# Reshaping a minibinder against a DUF4760 protein

The target was a DUF4760 domain-containing protein from Haemophilus parahaemolyticus, and the sequence used may represent a single domain of it. The binding site was a mostly helical surface that mixed aromatic and aliphatic side chains with charged and polar ones.

Target sequence: MPDLNADNIANIISGLAFLLSCYGVYHSRSLETKSEAQEKQNKLFEIETKLDYILSNCQEYNKFVAYKVKNLQDDLLIFCKKYKVDSEQMFRLFAKIYLPISNDGEDIEYSFDEISNNSSRLLKFLKNA

The starting design was a three-helix minibinder of 63 residues: SEEDEKSRRFHILFNILIYLYDRGYVSREEIIRVLDETEGDSAALERGLIDLIKKGIEKEKKQ

Folding the sequences together gives this model.
């Protein structure tokens, strides 16, 4: 009565080992994909936070806010390079945020709504890229 | 890569243009016009930015 012999046990063990290997590869790829997506979302949140700071302070015209906007350009460039986002379109949208702010104290004709709208457009562009 | 070089060129051009703009040698309206007129055309954008920079440098030299 050879219910289980060495060959049957070896086949069962080999089949289980193969299934565990397949599951391990699938699980590892799933975790890696989720981690990369979370990292991108964290970077987008950092950029959004910096934009929110700029929007909150841009109506009081100061060079410090303009420097903050200019420094954000480096963060945007790094993001575009890492996540393969069109940097030309990023520069076009960023320019429409920077220009109204950077000449503060001498030019009072631009609108907060325009800066806010272009900031939202930039964030939407980065999120959808 | 070509995309990296294009990005580097725009970054350089944009920084020079911002310097001139901050000092009043190029206007906000001129820059926005170039951005709007060159939508969808990278080569036209680059030429337009270079053209504004040349004009701004000439204006700086006269002062």
């Amino acid at each position: 009565m050879p219910d289980l012999n060495a060959d049957n046990i070896a086949n069962i063990i080999s089949g289980l080992a193969f299934l565990l290997s397949c599951y391990g590869v699938y699980h590892s790829r799933s975790l890696e994909t989720k981690s990369e997506a979370q990292e991108k979302q964290n970077k987008l949140f950092e950029i959004e936070t910096k934009l929110d700071y700029i929007l909150s302070n841009c109506q009081e015209y100061n060079k410090f806010v303009a420097y903050k906007v200019k420094n954000l350009q480096d963060d945007l460039l790094i993001f575009c390079k890492k996540y393969k986002v069109d940097s030309e379109q990023m520069f076009r949208l960023f320019a429409k945020i920077y220009l109204p702010i950077s000449n503060d104290g001498e030019d009072i004709e631009y609108s907060f709504d325009e800066i806010s709208n272009n900031s939202s457009r930039l964030l939407k562009f980065l999120k959808n890229a | 890569s070509e995309e990296d070089e294009k990005s580097r060129r725009f970054h350089i051009l944009f920084n020079i243009l911002i310097y001139l703009y901050d000092r009043g040698y190029v206007s906000r309206e001129e820059i926005i016009r170039v951005l709007d007129e060159t939508e969808g055309d990278s080569a036209a954008l680059e030429r337009g930015l270079i053209d504004l920079i040349k004009k701004g440098i000439e204006k700086e030299k006269k002062q």

Its first helix lay along target residues including Phe91, Ala95 and Tyr98, its second met Arg92, Lys96 and Leu99, and its third reached Glu88 and Arg92. Each trial changed the working design, meaning the best design so far, and was compared with it. All structures and outcomes here are computational predictions and have not been measured experimentally.

## Trial 1: L35Q

The binder's Leu35, in helix 2, rested against target Arg92 and Lys96 and made a backbone hydrogen bond to Arg92. With glutamine there, the design ranked far lower. It could not be placed on the target with confidence, which suggests that a polar amide was a poor substitute for leucine's nonpolar packing.

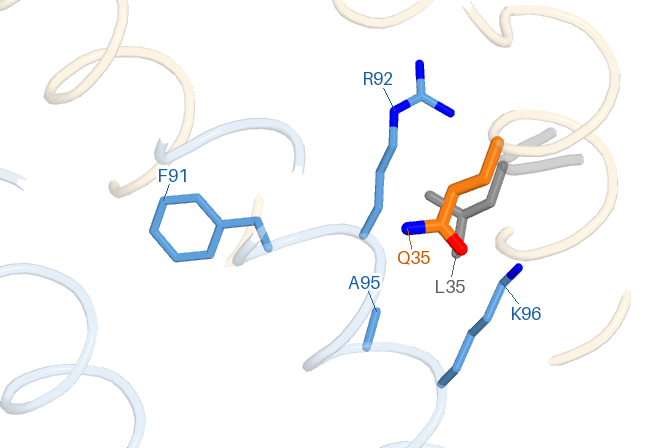
L35Q, with the old side chain in gray, the new one in orange, and target Phe91, Arg92, Ala95 and Lys96 in blue. Here and below, any dashes link polar atoms that lie close in one sampled model; some don't hold up in repeat predictions, and the text doesn't count them.

## Trial 2: F10L

Phe10, in the binder's first helix, lay against target Glu88 and Phe91. The predicted effect of changing it to leucine was positive, and F10L entered the working design. Leu10 kept the same partners, while binder Phe14 lost touch with target Phe94 and binder Leu35 stopped packing against Arg92. The smaller side chain may have fitted more easily, but the contacts did not explain the gain.

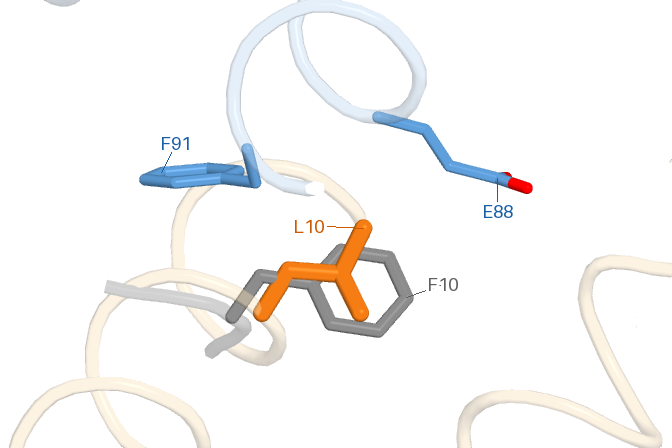
F10L beside target Glu88 and Phe91.

## Trial 3: R28S

From helix 2, binder Arg28 leaned on target Leu99 and Pro100 and hydrogen-bonded to Ser111. The serine variant ranked far below the working design. Ser28 retained only Leu99, and although binder Leu35 regained its packing with Arg92, the lost reach at position 28 probably mattered more.

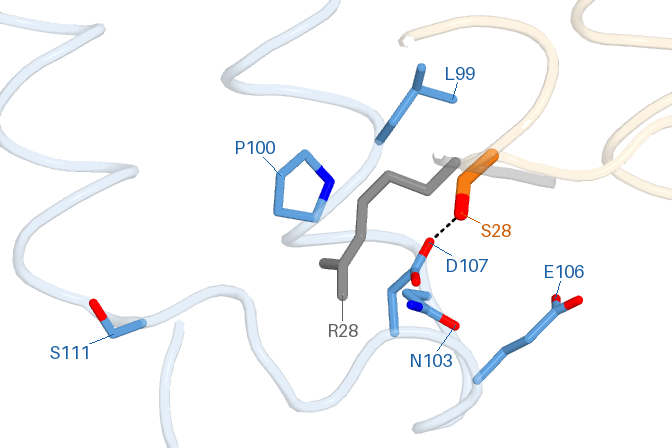
R28S with nearby target residues, including Leu99, Pro100 and Ser111.

## Trial 4: R28G and E39S

Glycine replaced binder Arg28, the partner of target Leu99, Pro100 and Ser111, and serine replaced Glu39, a loop residue that grazed target Arg92. The predicted effect was strongly negative. Gly28 hardly reached the target, and Ser39 remained marginal. Elsewhere, binder Asp22 lost its hydrogen bond to Tyr98, and binder Leu35 and Leu45 lost some packing. Given the R28S result, removing the long side chain was the likelier cause, though this pair did not isolate it.

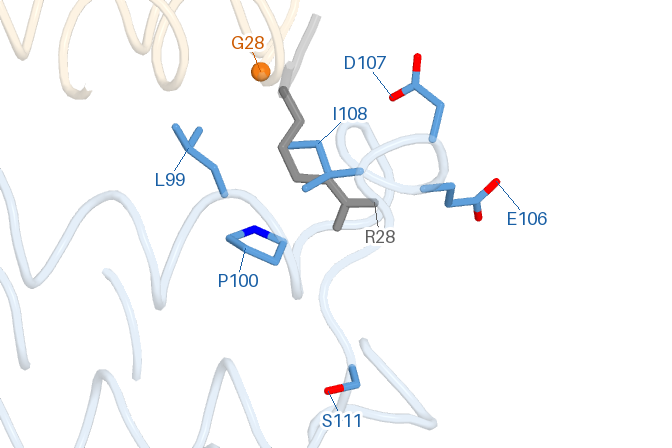
R28G with target residues including Leu99, Pro100, Ile108 and Ser111.

## Trial 5: L10M and S42T

Binder Leu10 touched target Glu88 and Phe91, while Ser42, in binder helix 3, hydrogen-bonded to Glu88. With methionine and threonine in their respective places, the design ranked far lower. Met10 kept Phe91 but lost Glu88, whereas Thr42 preserved the hydrogen bond and added packing. Binder Phe14 and Leu35 also gained contacts, so the drop had no clear explanation. Methionine's flexibility or threonine's weaker preference for helices could have contributed.

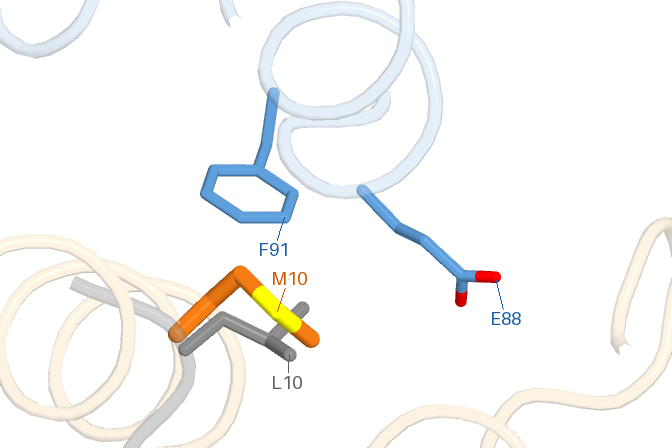
L10M next to target Glu88 and Phe91.

## Trial 6: I18Y and Y21H

In binder helix 1, Ile18 touched target Tyr98, and Tyr21 lay against Tyr98 and Leu99 while hydrogen-bonding to the Leu99 backbone. The variant with tyrosine at 18 and histidine at 21 ranked higher and became the working design.

Tyr18 spread across target Phe94, Ala95, Tyr98 and Leu99, and His21 met Leu99 and Asn103. Binder Asn15 gained a hydrogen bond to target Gln73, while binder Ile32 lost contact with Leu99. Broader coverage of this hydrophobic patch by an aromatic ring plausibly outweighed the lost backbone bond, but the credit belonged to the pair.

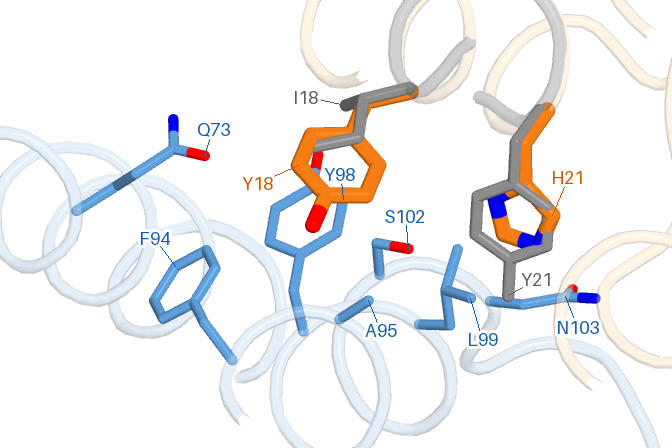
I18Y and Y21H among target residues including Phe94, Ala95, Tyr98, Leu99 and Asn103.

## Trial 7: I31F

Ile31, in binder helix 2, sat against target Leu99. Phenylalanine left the ranking about where it was, so isoleucine stayed. The ring also touched only Leu99, suggesting that there was room for a larger hydrophobic group but little to gain from it.

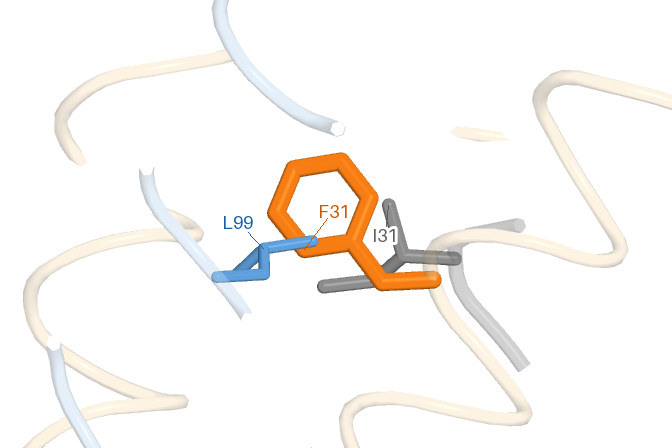
I31F beside target Leu99.

## Trial 8: E39F and S42N

This pair changed binder Glu39, which brushed target Arg92, and Ser42, which hydrogen-bonded to target Glu88. The predicted effect was roughly neutral, and neither substitution was kept. Phe39 remained at the fringe, while Asn42 maintained the bond and added packing against Glu88. Another small hydrogen-bond donor could apparently do serine's job.

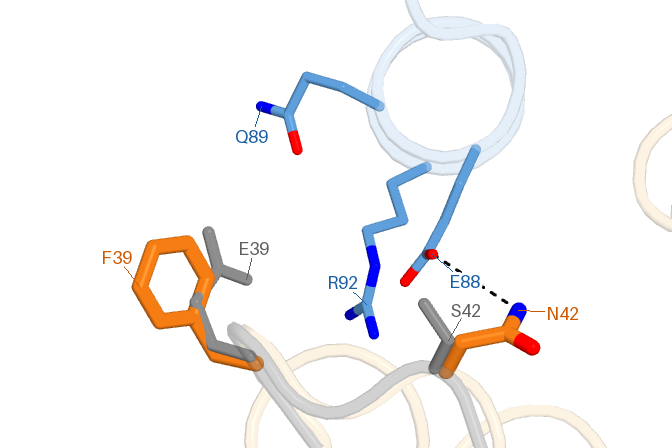
S42N and E39F with target Glu88, Gln89 and Arg92.

## Trial 9: Y18T and H21E

Binder Tyr18 covered target Phe94, Ala95, Tyr98 and Leu99, and His21 touched Leu99 and Asn103. Changing them to threonine and glutamate had a large negative predicted effect. Thr18 only skimmed Tyr98, and Glu21 found no lasting partner. Binder Asn15 and Asp22 also lost their respective hydrogen bonds to Gln73 and Tyr98. Removing both rings probably uncovered the hydrophobic patch and loosened the polar contacts around it.

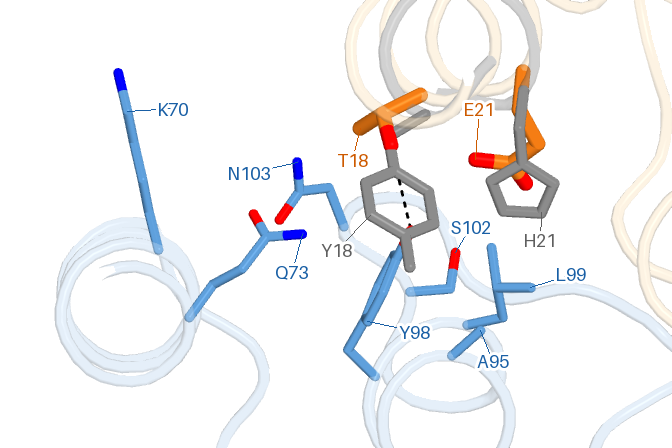
Y18T and H21E with target residues including Ala95, Tyr98, Leu99 and Asn103.

## Trial 10: L35F

In the working design, binder Leu35 rested on target Lys96 and made its backbone hydrogen bond to Arg92. The phenylalanine variant ranked much lower. Phe35 kept that bond but packed against Phe91, Arg92 and Ala95 instead of Lys96, and binder Asp22 lost its packing with Tyr98. The rigid, bulky ring may have disturbed how the helices sat, despite being hydrophobic.

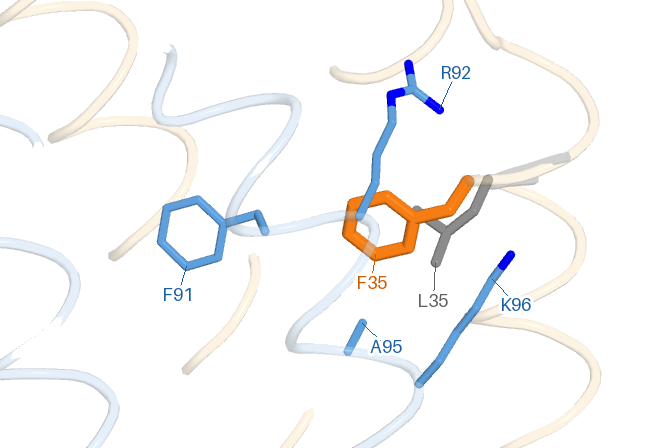
L35F amid target Phe91, Arg92, Ala95 and Lys96.

## Trial 11: R28W

At this stage, binder Arg28 lay against target Leu99 and Pro100. Tryptophan ranked about level with it and was not adopted. Trp28 held both contacts and added Asn103, while binder Tyr18 picked up target Lys70. Set beside the serine and glycine variants, this suggested that enough bulk to reach Pro100 mattered more than a positive charge.

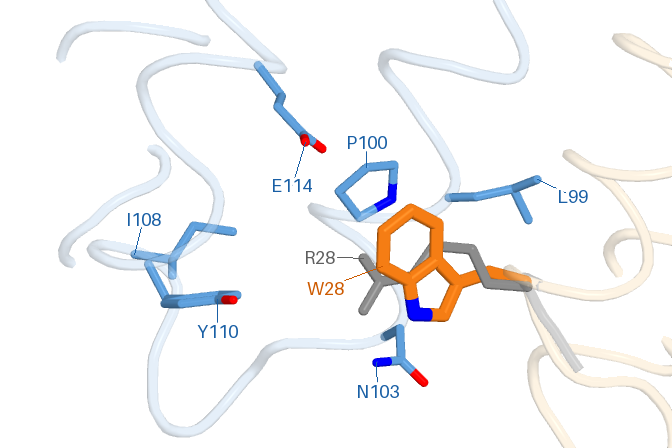
R28W with target residues including Leu99, Pro100 and Asn103.

## Trial 12: G40H

Gly40, in the loop between binder helices 2 and 3, made only glancing contact with target Arg92. Histidine had essentially no predicted effect, and glycine was retained. His40 formed no persistent contact, so the added side chain probably lay outside the interface.

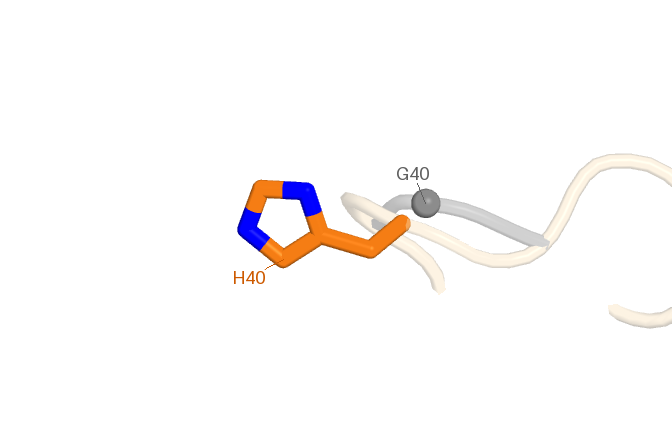
G40H, with no target residue near enough to be drawn.

## Trial 13: E39N

Binder Glu39, on the edge of target Arg92, was next changed alone, to asparagine. The ranking hardly moved, and the working design stayed as it was. Asn39 was just as peripheral, implying that the negative charge contributed little here.

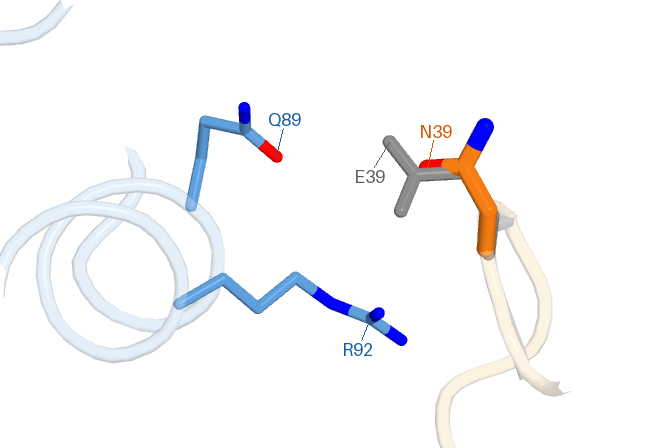
E39N near target Gln89 and Arg92.

## Trial 14: L35M

Methionine took the place of binder Leu35, with its Lys96 packing and backbone bond to Arg92. The two designs ranked about the same, so leucine remained. Met35 preserved those interactions and also packed against target Arg92 and Ala95. Unlike glutamine it was nonpolar, and unlike phenylalanine it was slim and flexible, which may explain why it was tolerated.

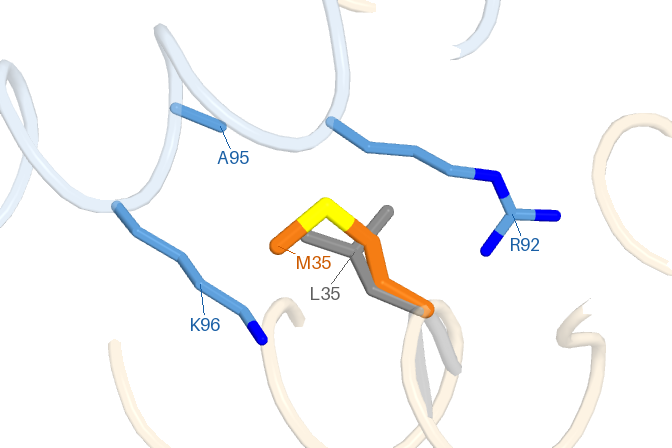
L35M against target Arg92, Ala95 and Lys96.

## Trial 15: F14H and D22S

In binder helix 1, Phe14 sat on target Phe91 and Ala95, while Asp22 hydrogen-bonded to Tyr98 and Ser102 and also packed against Tyr98. Together, histidine at 14 and serine at 22 had a strongly negative predicted effect. No reliable binding arrangement emerged. A more polar ring on a hydrophobic surface, a shorter hydrogen-bonding side chain, or both could have been responsible.

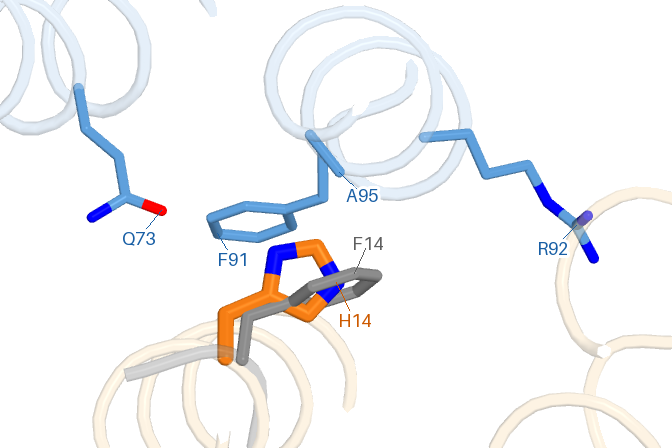
F14H, with the variant overlaid on the earlier design's pose, beside target Gln73, Phe91, Arg92 and Ala95.

## Trial 16: N15A

Asn15, in binder helix 1, formed a hydrogen bond with target Gln73. Trimming it to alanine left the rank essentially unchanged, and the substitution was not carried forward. Ala15 had no stable partner, and binder Asp22 lost its packing with Tyr98. The bond was perhaps worth little, or alanine's preference for helices offset its loss.

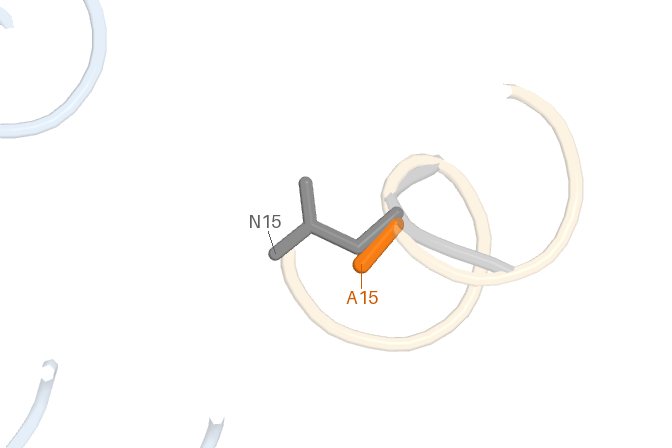
N15A, with the old binder overlaid on the new pose and no target residue close enough to be drawn.

## Trial 17: F14R

Binder Phe14, which lay on target Phe91 and Ala95, became arginine. This variant ranked far below the working design. Arg14 touched Gln73 and Phe91 but not Ala95. Binder Leu10, Asn15 and Tyr18 lost their respective contacts with Phe91, Gln73 and Phe94, although Asp22 gained a salt bridge to target Lys70. Placing a charge in the hydrophobic center likely unsettled its neighbors along the helix.

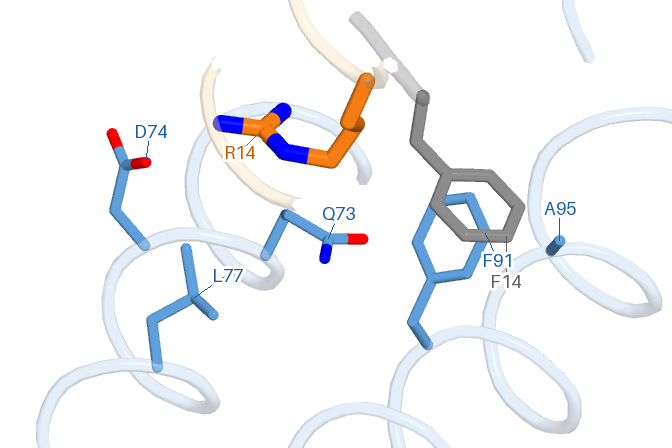
F14R with target Gln73, Asp74, Leu77, Phe91 and Ala95.

## Trial 18: E29K

Glu29, in binder helix 2, had no regular contact with the target. The predicted effect of reversing its charge with lysine was negligible, and glutamate stayed. Lys29 did not engage the target either, which probably explained the indifference.

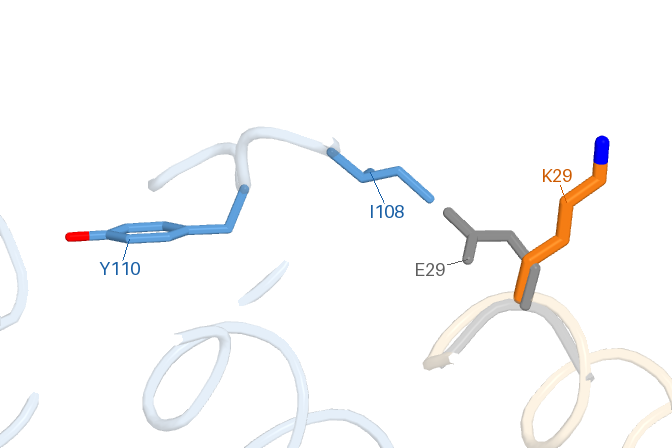
E29K with target Ile108 and Tyr110.

## The final design: F10L, I18Y and Y21H

The best design overall came from trial 6 and carried F10L, I18Y and Y21H. It ranked far higher than the starting design, and its interface was predicted with confidence.

Final sequence: SEEDEKSRRLHILFNILYYLHDRGYVSREEIIRVLDETEGDSAALERGLIDLIKKGIEKEKKQ

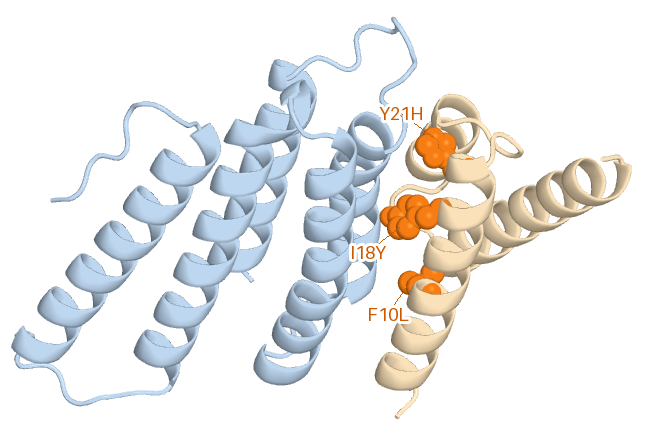
The whole final complex, with the target in pale blue, the binder in pale orange, and the side chains changed by F10L, I18Y and Y21H as orange spheres.

## What this target wants from a binder

The predictions favored hydrophobic coverage of target Phe91, Phe94, Ala95, Tyr98 and Leu99, supplied largely by binder helix 1. That meant leucine at position 10, phenylalanine at 14, and tyrosine at 18 paired with histidine at 21. On helix 2, they favored a large side chain at 28, either arginine or tryptophan, reaching target Leu99 and Pro100. Position 35 suited a nonpolar, nonaromatic one, either leucine or methionine, beside target Arg92 and Lys96.

Polar contacts bordered this core in the model. Binder Lys6 and Ser42 met target Glu88, Asp36 met Lys96, and Asp22 met Tyr98 and Ser102, although no trial isolated their value. The substitutions tried singly at binder positions 15, 29, 31, 39 and 40 made little difference.

The predictions argued against arginine at 14, a very short side chain at 28, and a polar amide or bulky ring at 35. They also disfavored the pairs Y18T with H21E, F14H with D22S, and L10M with S42T. Extra contacts alone were a poor guide, since several variants gained them without ranking higher; matching the size and polarity of each core side chain to its patch appeared to matter more.